# Substitutions in an antibody Fv against a PTS system IIB component

The target is an L-Asc family IIB component from a Terrabacteria group organism, part of the bacterial phosphotransferase system (PTS) for sugar uptake. The site combines a glycine-rich loop, a largely nonpolar helix face and several polar or charged residues nearby.

Target sequence: MLKILMVCGAGLGSSFACQMSVESVLKELNVSAILDHADISSVGGSNADIIISAKNFEPQVKRYNTDATVIFLNGLVDKREIKEKLIPVLKEKGEL

Starting Fv: VH: QVQLQESGPGLVKPSETLSLTCTVSGFSVEDQLWHWVRQAPGKGLEWLGVIWLPEHAIYNTPFTSRLTISVDTSKNQFSLKLSSVTAADTAVYYCAREDDDAFDHWGQGTLVTVSS VL: EIVLTQSPDFQSVTPKEKVTITCRASQSVGTNLHWYQQKPDQSPKLLIKHATTLDSGIPSRFSGSGSGTDFTLTINSLEAEDAATYYCQQTRDFPYTFGQGTKLEIK

Modelled complex:
């Protein structure tokens, strides 16, 4: 089962809001995944398959060495954008 | 230009429901997190809650039994209902947009007085 | 709930002086701490986001510093229009919280 980590903002509040939106998208797609949220400092120690972050944190996220596929969002709670960017990655990883 | 404007009755009787609407222009209500904040006369700012679509809401703990925040996408508005009000609910009420974790746009505020 | 405590509650200051306002969080908020200015009868205005980043259009005499639990807003040459109440806010965790405010007046 894929592990998806949301580090969409600098804190846990915005990452949690993003997690709820991602959960909604996964439910619509009928895909199971393990979801978690954390602050950006957790990227380097993460064993996630997918990391979802805010676009404005791209420089900070890219400083970490990670094997995860990283998705950057302009709208943290924009379900349309989340779906558009998540579907190709889910297909690549064999979940769709 | 993003603009937020609160509207609703300025006077509400005790035990009744306070109802306010925030009209958003220059940006879609569908795309961000939308907050209500209040400020009692001469006091500081108090966060009430947040909404984002589809109908995800988080309320500050003292208000979880009395507060409802909702969105009307057809009117590009979000609304607040606070039930069973008392004089302690007299305040200026602000709506605000969260972008990049901060409240970058605020309405002008509307005073609601709870009085017989 | 994360409590933010500002210091001082009130300060009377002379123009062109340096002003420092502190905000202490009851637990770490990382850099997820923001500063707002509120002039009498106006809505709050975002000054600084993420502890140190000036919002667009904010004069360079304003600066912010800190991380974790201790944060500072500095006005490096106070002007008369800076008379206002200043609030810190954390958005690390829900519920979001504000400090109690610091009122600045001009002598």
């Amino acid at each position: 089962m894929l592990k998806i980590l949301m580090v969409c903002g600098a804190g846990l509040g915005s990452s949690f809001a993003c997690q709820m939106s991602v959960e909604s998208v996964l439910k619509e797609l009928n895909v199971s995944a393990i979801l978690d949220h954390a602050d950006i400092s957790s990227v380097g120690g993460s064993n996630a398959d997918i990391i979802i972050s805010a676009k404005n944190f791209e420089p900070q996220v890219k400083r970490y060495n990670t094997d995860a596929t990283v998705i950057f969002l302009n709208g943290l709670v924009d379900k349309r954008e989340i779906k558009e960017k998540l579907i190709p990655v889910l297909k690549e990883k064999g979940e769709l | 230009q993003v603009q937020l404007q609160e509207s609703g009755p300025g006077l509400v009787k005790p035990s009744e429901t306070l109802s306010l609407t925030c009209t958003v222009s220059g940006f879609s209500v569908e795309d961000q997190l939308w907050h209500w904040v209040r400020q009692a006369p001469g006091k500081g700012l108090e966060w009430l809650g947040v909404i984002w679509l589809p109908e995800h809401a988080i309320y500050n703990t003292p208000f979880t039994s009395r507060l409802t925040i909702s969105v009307d996408t057809s009117k590009n508005q979000f609304s607040l209902k606070l039930s069973s009000v008392t004089a302690a609910d007299t305040a200026v009420y602000y709506c605000a947009r969260e972008d990049d974790d901060a409240f970058d746009h605020w309405g002008q505020g509307t005073l609601v007085t709870v009085s017989s | 709930e994360i409590v933010l405590t500002q210091s001082p509650d009130f300060q009377s200051v002379t123009p062109k002086e340096k002003v420092t306002i502190t905000c202490r969080a009851s637990q770490s908020v990382g850099t997820n701490l923001h500063w707002y200015q509120q002039k009498p009868d106006q809505s709050p205005k975002l000054l600084i986001k993420h502890a140190t980043t000036l919002d667009s259009g904010i004069p360079s005499r304003f600066s912010g510093s800190g991380s974790g639990t201790d944060f500072t807003l500095t006005i490096n040459s106070l002007e008369a229009e800076d008379a206002a109440t200043y609030y810190c806010q954390q958005t690390r965790d829900f519920p979001y919280t504000f400090g109690q405010g610091t009122k600045l007046e001009i002598k």

All structures and binding outcomes here are computed, and none comes from an assay. HC and LC mark the binder's heavy and light chains, and residues without a chain label belong to the target. Numbering is sequential along each chain, not an antibody scheme. Each step is made on, and compared with, the working design, meaning the best so far.

## Step 1: HC L33Y

HC Leu33 rests against the target's Val77. It would seem that tyrosine leaves predicted affinity far lower. The variant has no reliable modelled pose, but the larger ring may be too bulky for this spot.

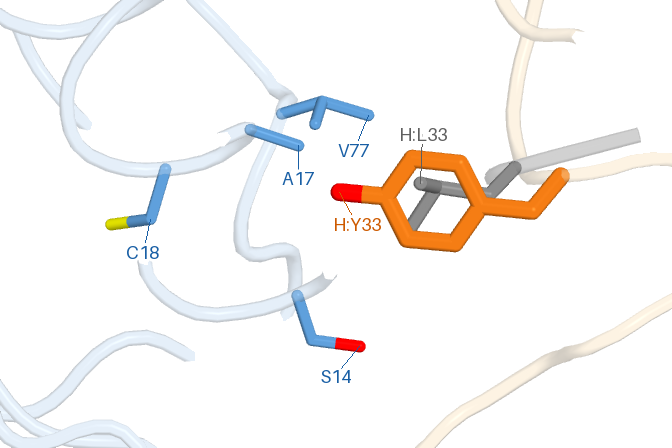
HC L33Y, with the old side chain gray, the new one orange, and target Ser14, Ala17, Cys18 and Val77 blue. Dashes in these pictures mark polar contacts in a single prediction; only those that persist from model to model count as bonds in the text.

## Step 2: HC D100H + LC F94T

HC Asp100 hydrogen-bonds to Asn56, and LC Phe94 lies against Gly13. Set against the working design, this variant's computed binding is inferior. Its placement is uncertain, though threonine probably cannot cover a glycine as a flat ring does.

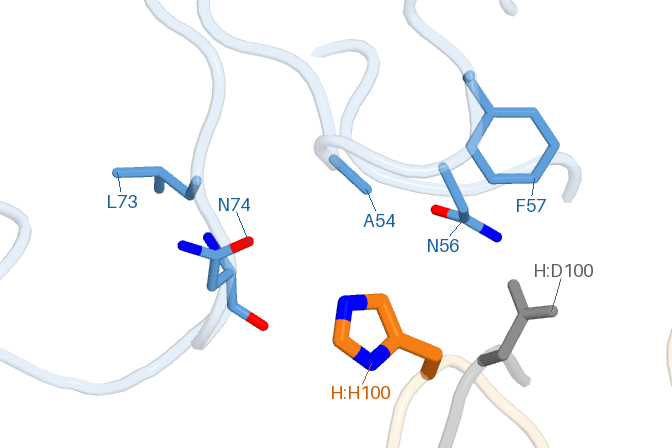
HC D100H with target Asn56, Phe57 and Asn74.

## Step 3: HC D101Q + LC H50W + LC R92N

HC Asp101 hydrogen-bonds to Ser14 and the Ala10 backbone, while LC His50 grazes Ala10 and Phe57. LC Arg92 salt-bridges Asp39, leans on Leu12 and makes backbone hydrogen bonds with Leu12 and Gly13. What the trio does, basically, is reduce predicted binding. No dependable structure emerges, so disruption of these polar contacts is only a guess.

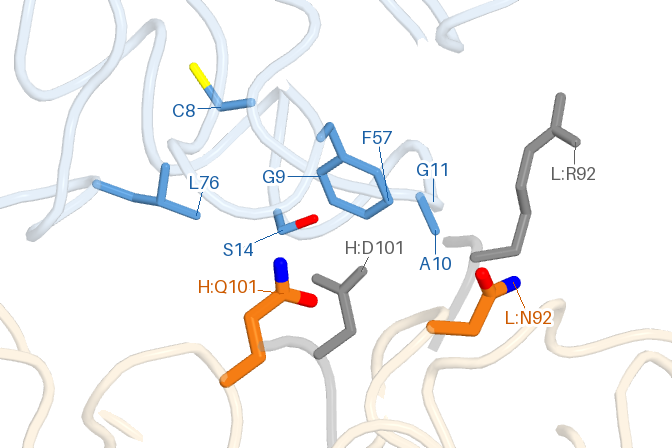
LC R92N and HC D101Q with target Ala10, Gly11 and Ser14.

## Step 4: HC P54L + LC T31I + LC N32D

HC Pro54 sits against Lys79, LC Thr31 brushes Ala10, and LC Asn32 contacts Ala10 and Gly11. These substitutions seem to leave modelled affinity lower. The new contacts are unresolved, but a carboxylate could be costly to bury against this uncharged loop.

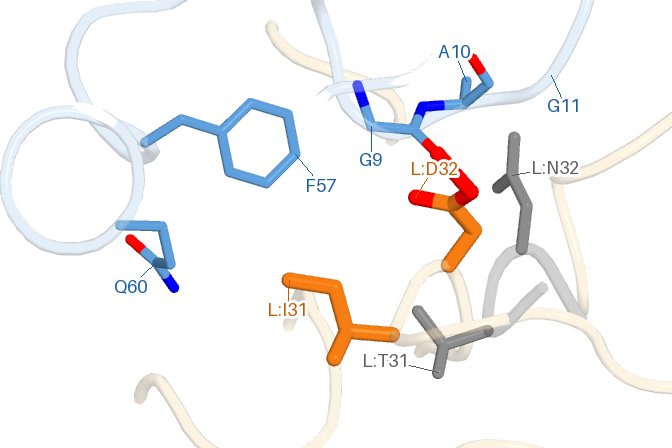
LC N32D and LC T31I with target Gly9, Ala10 and Gly11.

## Step 5: HC P54N + LC T91S + LC D93L

HC Pro54 meets Lys79, LC Thr91 skims Gly13, and LC Asp93 presses on Leu12. Compared with the working design, predicted binding is far inferior. Without a trustworthy pose, the loss cannot be traced to any one substitution.

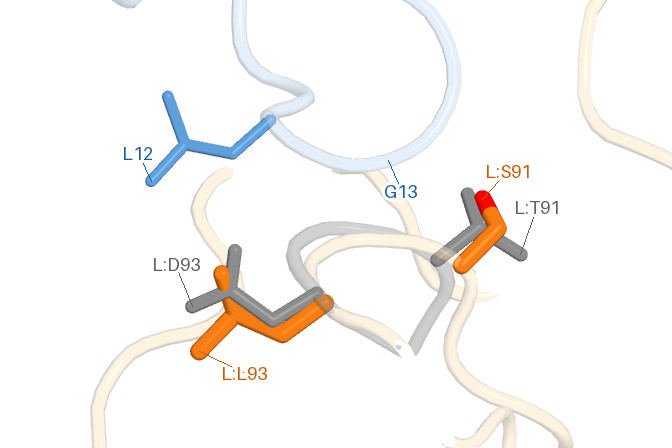
LC D93L and LC T91S with target Leu12 and Gly13.

## Step 6: LC R92Y

The working design is still the starting Fv, where LC Arg92 holds Leu12 and Gly13 and pairs with Asp39. What tyrosine does is boost predicted binding, and it is carried forward. LC Tyr92 keeps the backbone hydrogen bonds, trades the salt bridge for a hydrogen bond to Asp39, and lies against Gly11, Leu12 and Asp39. The broader packing likely outweighs the lost charge pair.

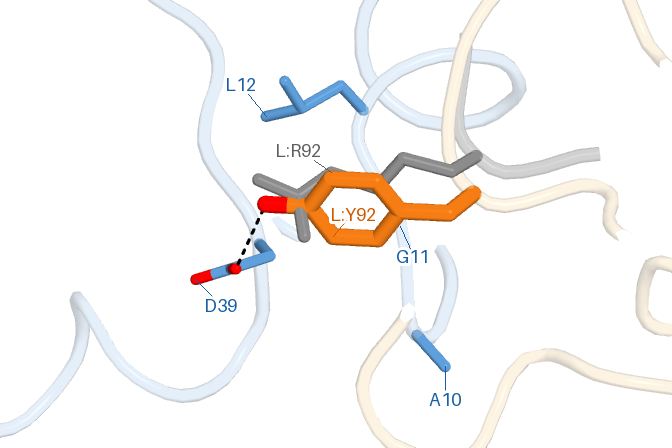
LC R92Y with target Gly11, Leu12 and Asp39.

## Step 7: HC P54S + LC N32V

In the updated working design, HC Pro54 only grazes Ser24, and LC Asn32 rests on Ala10. The pair appears to leave computed affinity about where it was, and is not kept. HC Ser54 makes no lasting contact and LC Val32 still meets Ala10, so probably little changes at the interface.

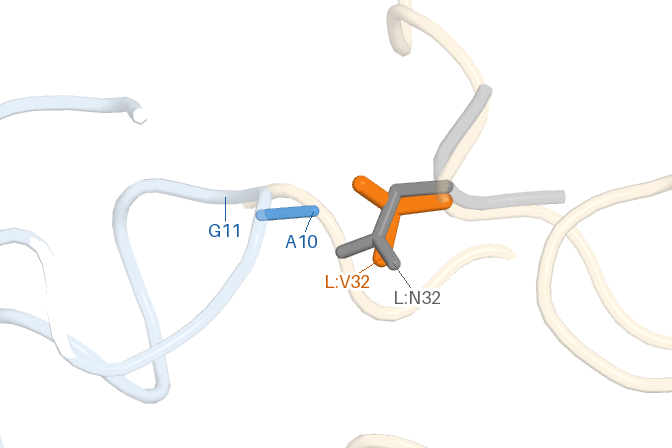
LC N32V with target Ala10 and Gly11.

## Step 8: HC L53D + HC A102Y + LC N32V

HC Leu53 brushes Ser21, HC Ala102 has no consistent target partner, and LC Asn32 contacts Ala10. Set against the working design, this variant is superior in predicted binding, and all three substitutions are kept. HC Asp53 forms a salt bridge with Lys79, HC Tyr102 still lacks a steady partner, and LC Val32 sits on Ala10. The new charge pair is the likeliest cause, although no variant isolates it.

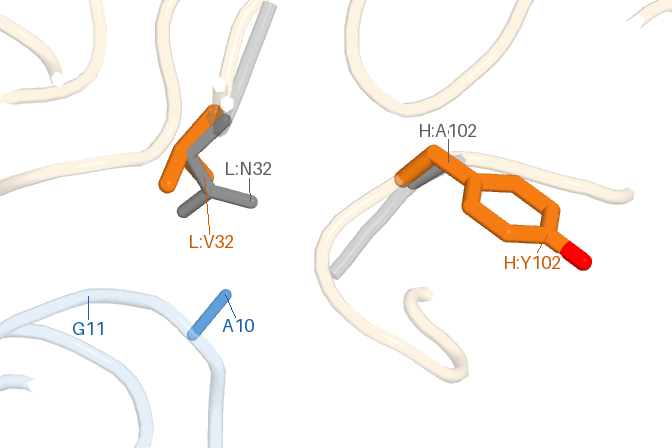
LC N32V and HC A102Y with target Ala10 and Gly11.

## Step 9: HC Q32W + HC W52E + LC H50M

HC Trp52 covers Ala17, Met20 and Val77, while HC Gln32 skims Val77 and LC His50 skims Ala10. Basically, this set sharply reduces modelled binding. HC Glu52 keeps Met20 and Val77 and hydrogen-bonds to Ser21, but gives up Ala17, which HC Leu33 now contacts. The other two substituted positions stay marginal. Putting a charge on a nonpolar patch plausibly costs more than the hydrogen bonds repay.

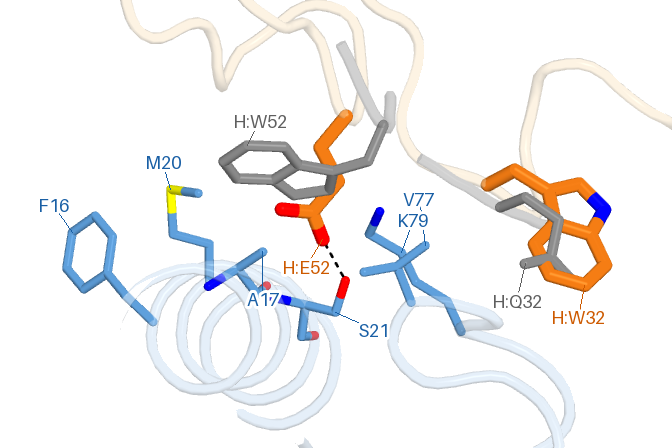
HC W52E and HC Q32W with target Ala17, Met20, Ser21 and Val77.

## Step 10: HC D100S + LC Y92W + LC F94G

HC Asp100 bonds to Asn56, LC Tyr92 grips the glycine-rich loop and Asp39, and LC Phe94 covers Gly13. It would seem the combination leaves predicted affinity far lower. The Fv shifts: HC Ser100 bonds to the Asn74 backbone, LC Trp92 makes a backbone bond with Gly11, and LC Gly94 hardly reaches Leu12. The contacts of HC Trp52 with Met20, HC Asp53 with Lys79 and HC Asp101 with Ala10 vanish too, suggesting that the replaced residues together help position both chains.

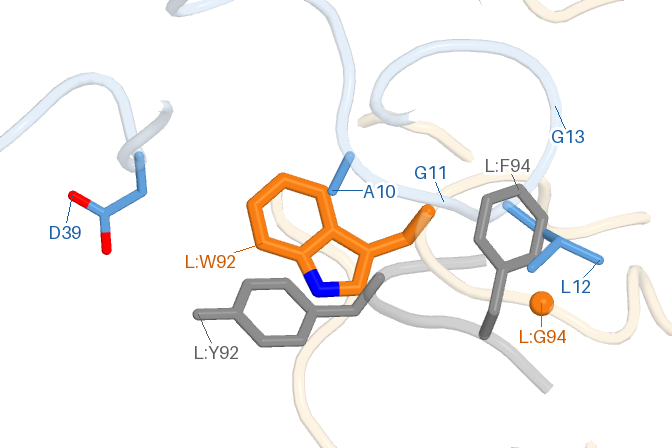
LC Y92W and LC F94G with target Gly11, Leu12, Gly13 and Asp39.

## Step 11: HC W52F + HC D100E + LC V32N

HC Trp52 spans Ala17, Met20 and Val77, HC Asp100 bonds to Asn56, and LC Val32 meets Ala10. Beside the working design, computed binding is inferior. HC Phe52 keeps the same partners, but HC Glu100 loses the hydrogen bond, LC Asn32 only grazes the loop, and LC Tyr92 stops packing against Asp39. Several small losses of fit may add up.

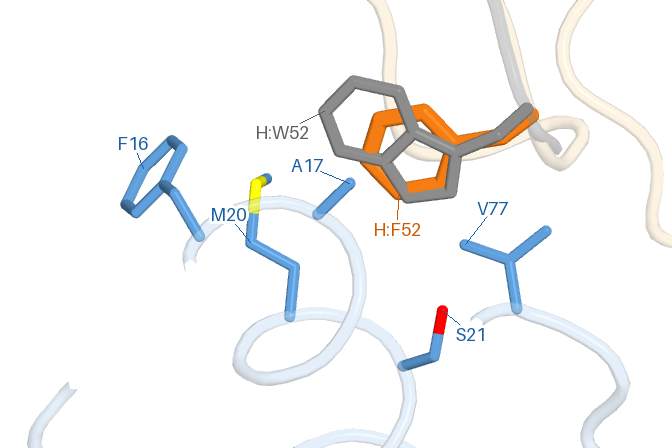
HC W52F with target Ala17, Met20 and Val77.

## Step 12: HC Q32N

HC Gln32 makes glancing contact with Val77. What shortening it does, basically, is leave predicted binding as it was, so glutamine stays. HC Asn32 touches Val77 just as lightly, which suggests that neither amide contributes much.

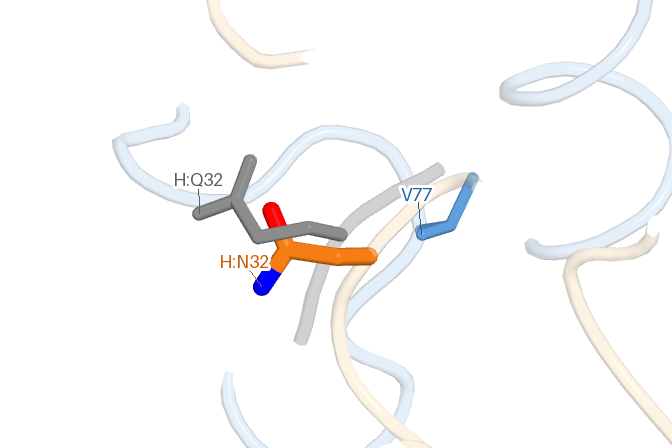
HC Q32N with target Val77.

## Step 13: HC L33M + HC H56N + LC V32M

HC Leu33 contacts Val77, HC His56 lies on Met20, and LC Val32 meets Ala10. These substitutions appear to leave expected affinity lower. HC Met33 adds Ala17 and LC Met32 retains Ala10, but HC Asn56 nearly loses Met20, and HC Asp101 no longer bonds to the Ala10 backbone. Those losses probably outweigh the added packing.

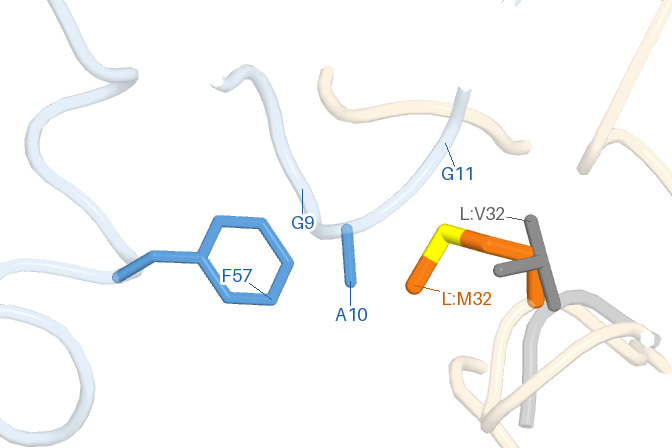
LC V32M with target Gly9, Ala10, Gly11 and Phe57.

## Step 14: HC Q32N + HC D100N

HC Gln32 brushes Val77, and HC Asp100 hydrogen-bonds to Asn56. Set against the working design, predicted binding is essentially indistinguishable, and the pair is not adopted. HC Asn32 remains peripheral, while HC Asn100 keeps the bond and nestles against Asn56. Hydrogen bonding at this reach seems to matter more than charge.

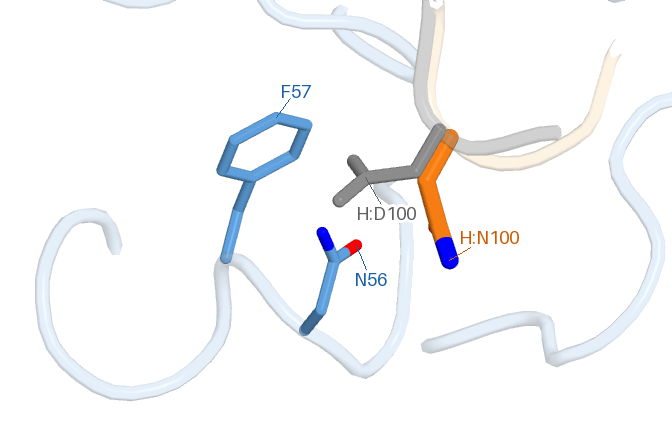
HC D100N with target Asn56 and Phe57.

## Step 15: HC D31G + LC G30K

HC Asp31 sits near Asp78, which is also negative, and LC Gly30 has no stable target contact. What this pair does is boost predicted binding, and both are kept. HC Gly31 lightly touches Val77 and Asp78, while LC Lys30 salt-bridges Asp39. Relieved repulsion and added attraction may both help, but their shares cannot be separated.

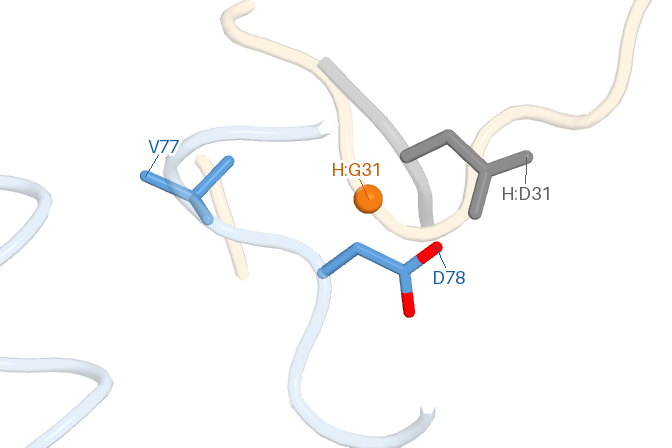
HC D31G with target Val77 and Asp78.

## The resulting design and what the target wants

The best design overall is that of step 15, carrying HC D31G + HC L53D + HC A102Y + LC G30K + LC N32V + LC R92Y. Its predicted binding is far better than the starting Fv's, and its interface is modelled with confidence.

Its sequence: VH: QVQLQESGPGLVKPSETLSLTCTVSGFSVEGQLWHWVRQAPGKGLEWLGVIWDPEHAIYNTPFTSRLTISVDTSKNQFSLKLSSVTAADTAVYYCAREDDDYFDHWGQGTLVTVSS VL: EIVLTQSPDFQSVTPKEKVTITCRASQSVKTVLHWYQQKPDQSPKLLIKHATTLDSGIPSRFSGSGSGTDFTLTINSLEAEDAATYYCQQTYDFPYTFGQGTKLEIK

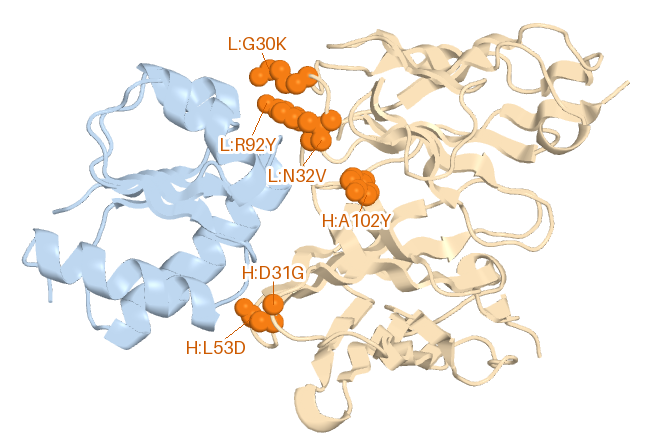
The whole complex, with the target pale blue, the binder pale orange and side chains that differ from the start as orange spheres.

The predictions favor nonpolar and ring side chains over the helix face and Val77: HC Trp52 across Ala17, Met20 and Val77, flanked by HC Leu33 on Val77, HC His56 on Met20 and HC Ile58 on Phe16. Around the glycine-rich loop they favor LC Tyr92 and LC Phe94, with LC Asp93 against Leu12 and a compact residue at LC position 32. Short polar side chains supply hydrogen bonds: HC Asp101 to Ala10 and Ser14, and aspartate or asparagine at HC position 100 to Asn56.

They also favor complementary charges, with an acid facing Lys79, a base facing Asp39 and no acid beside Asp78. Tyrosine at HC position 33 is the clearest thing to avoid. A charge at HC position 52, a small residue at LC position 94 and a longer one at HC position 100 also look unfavorable, though each appears only alongside other substitutions.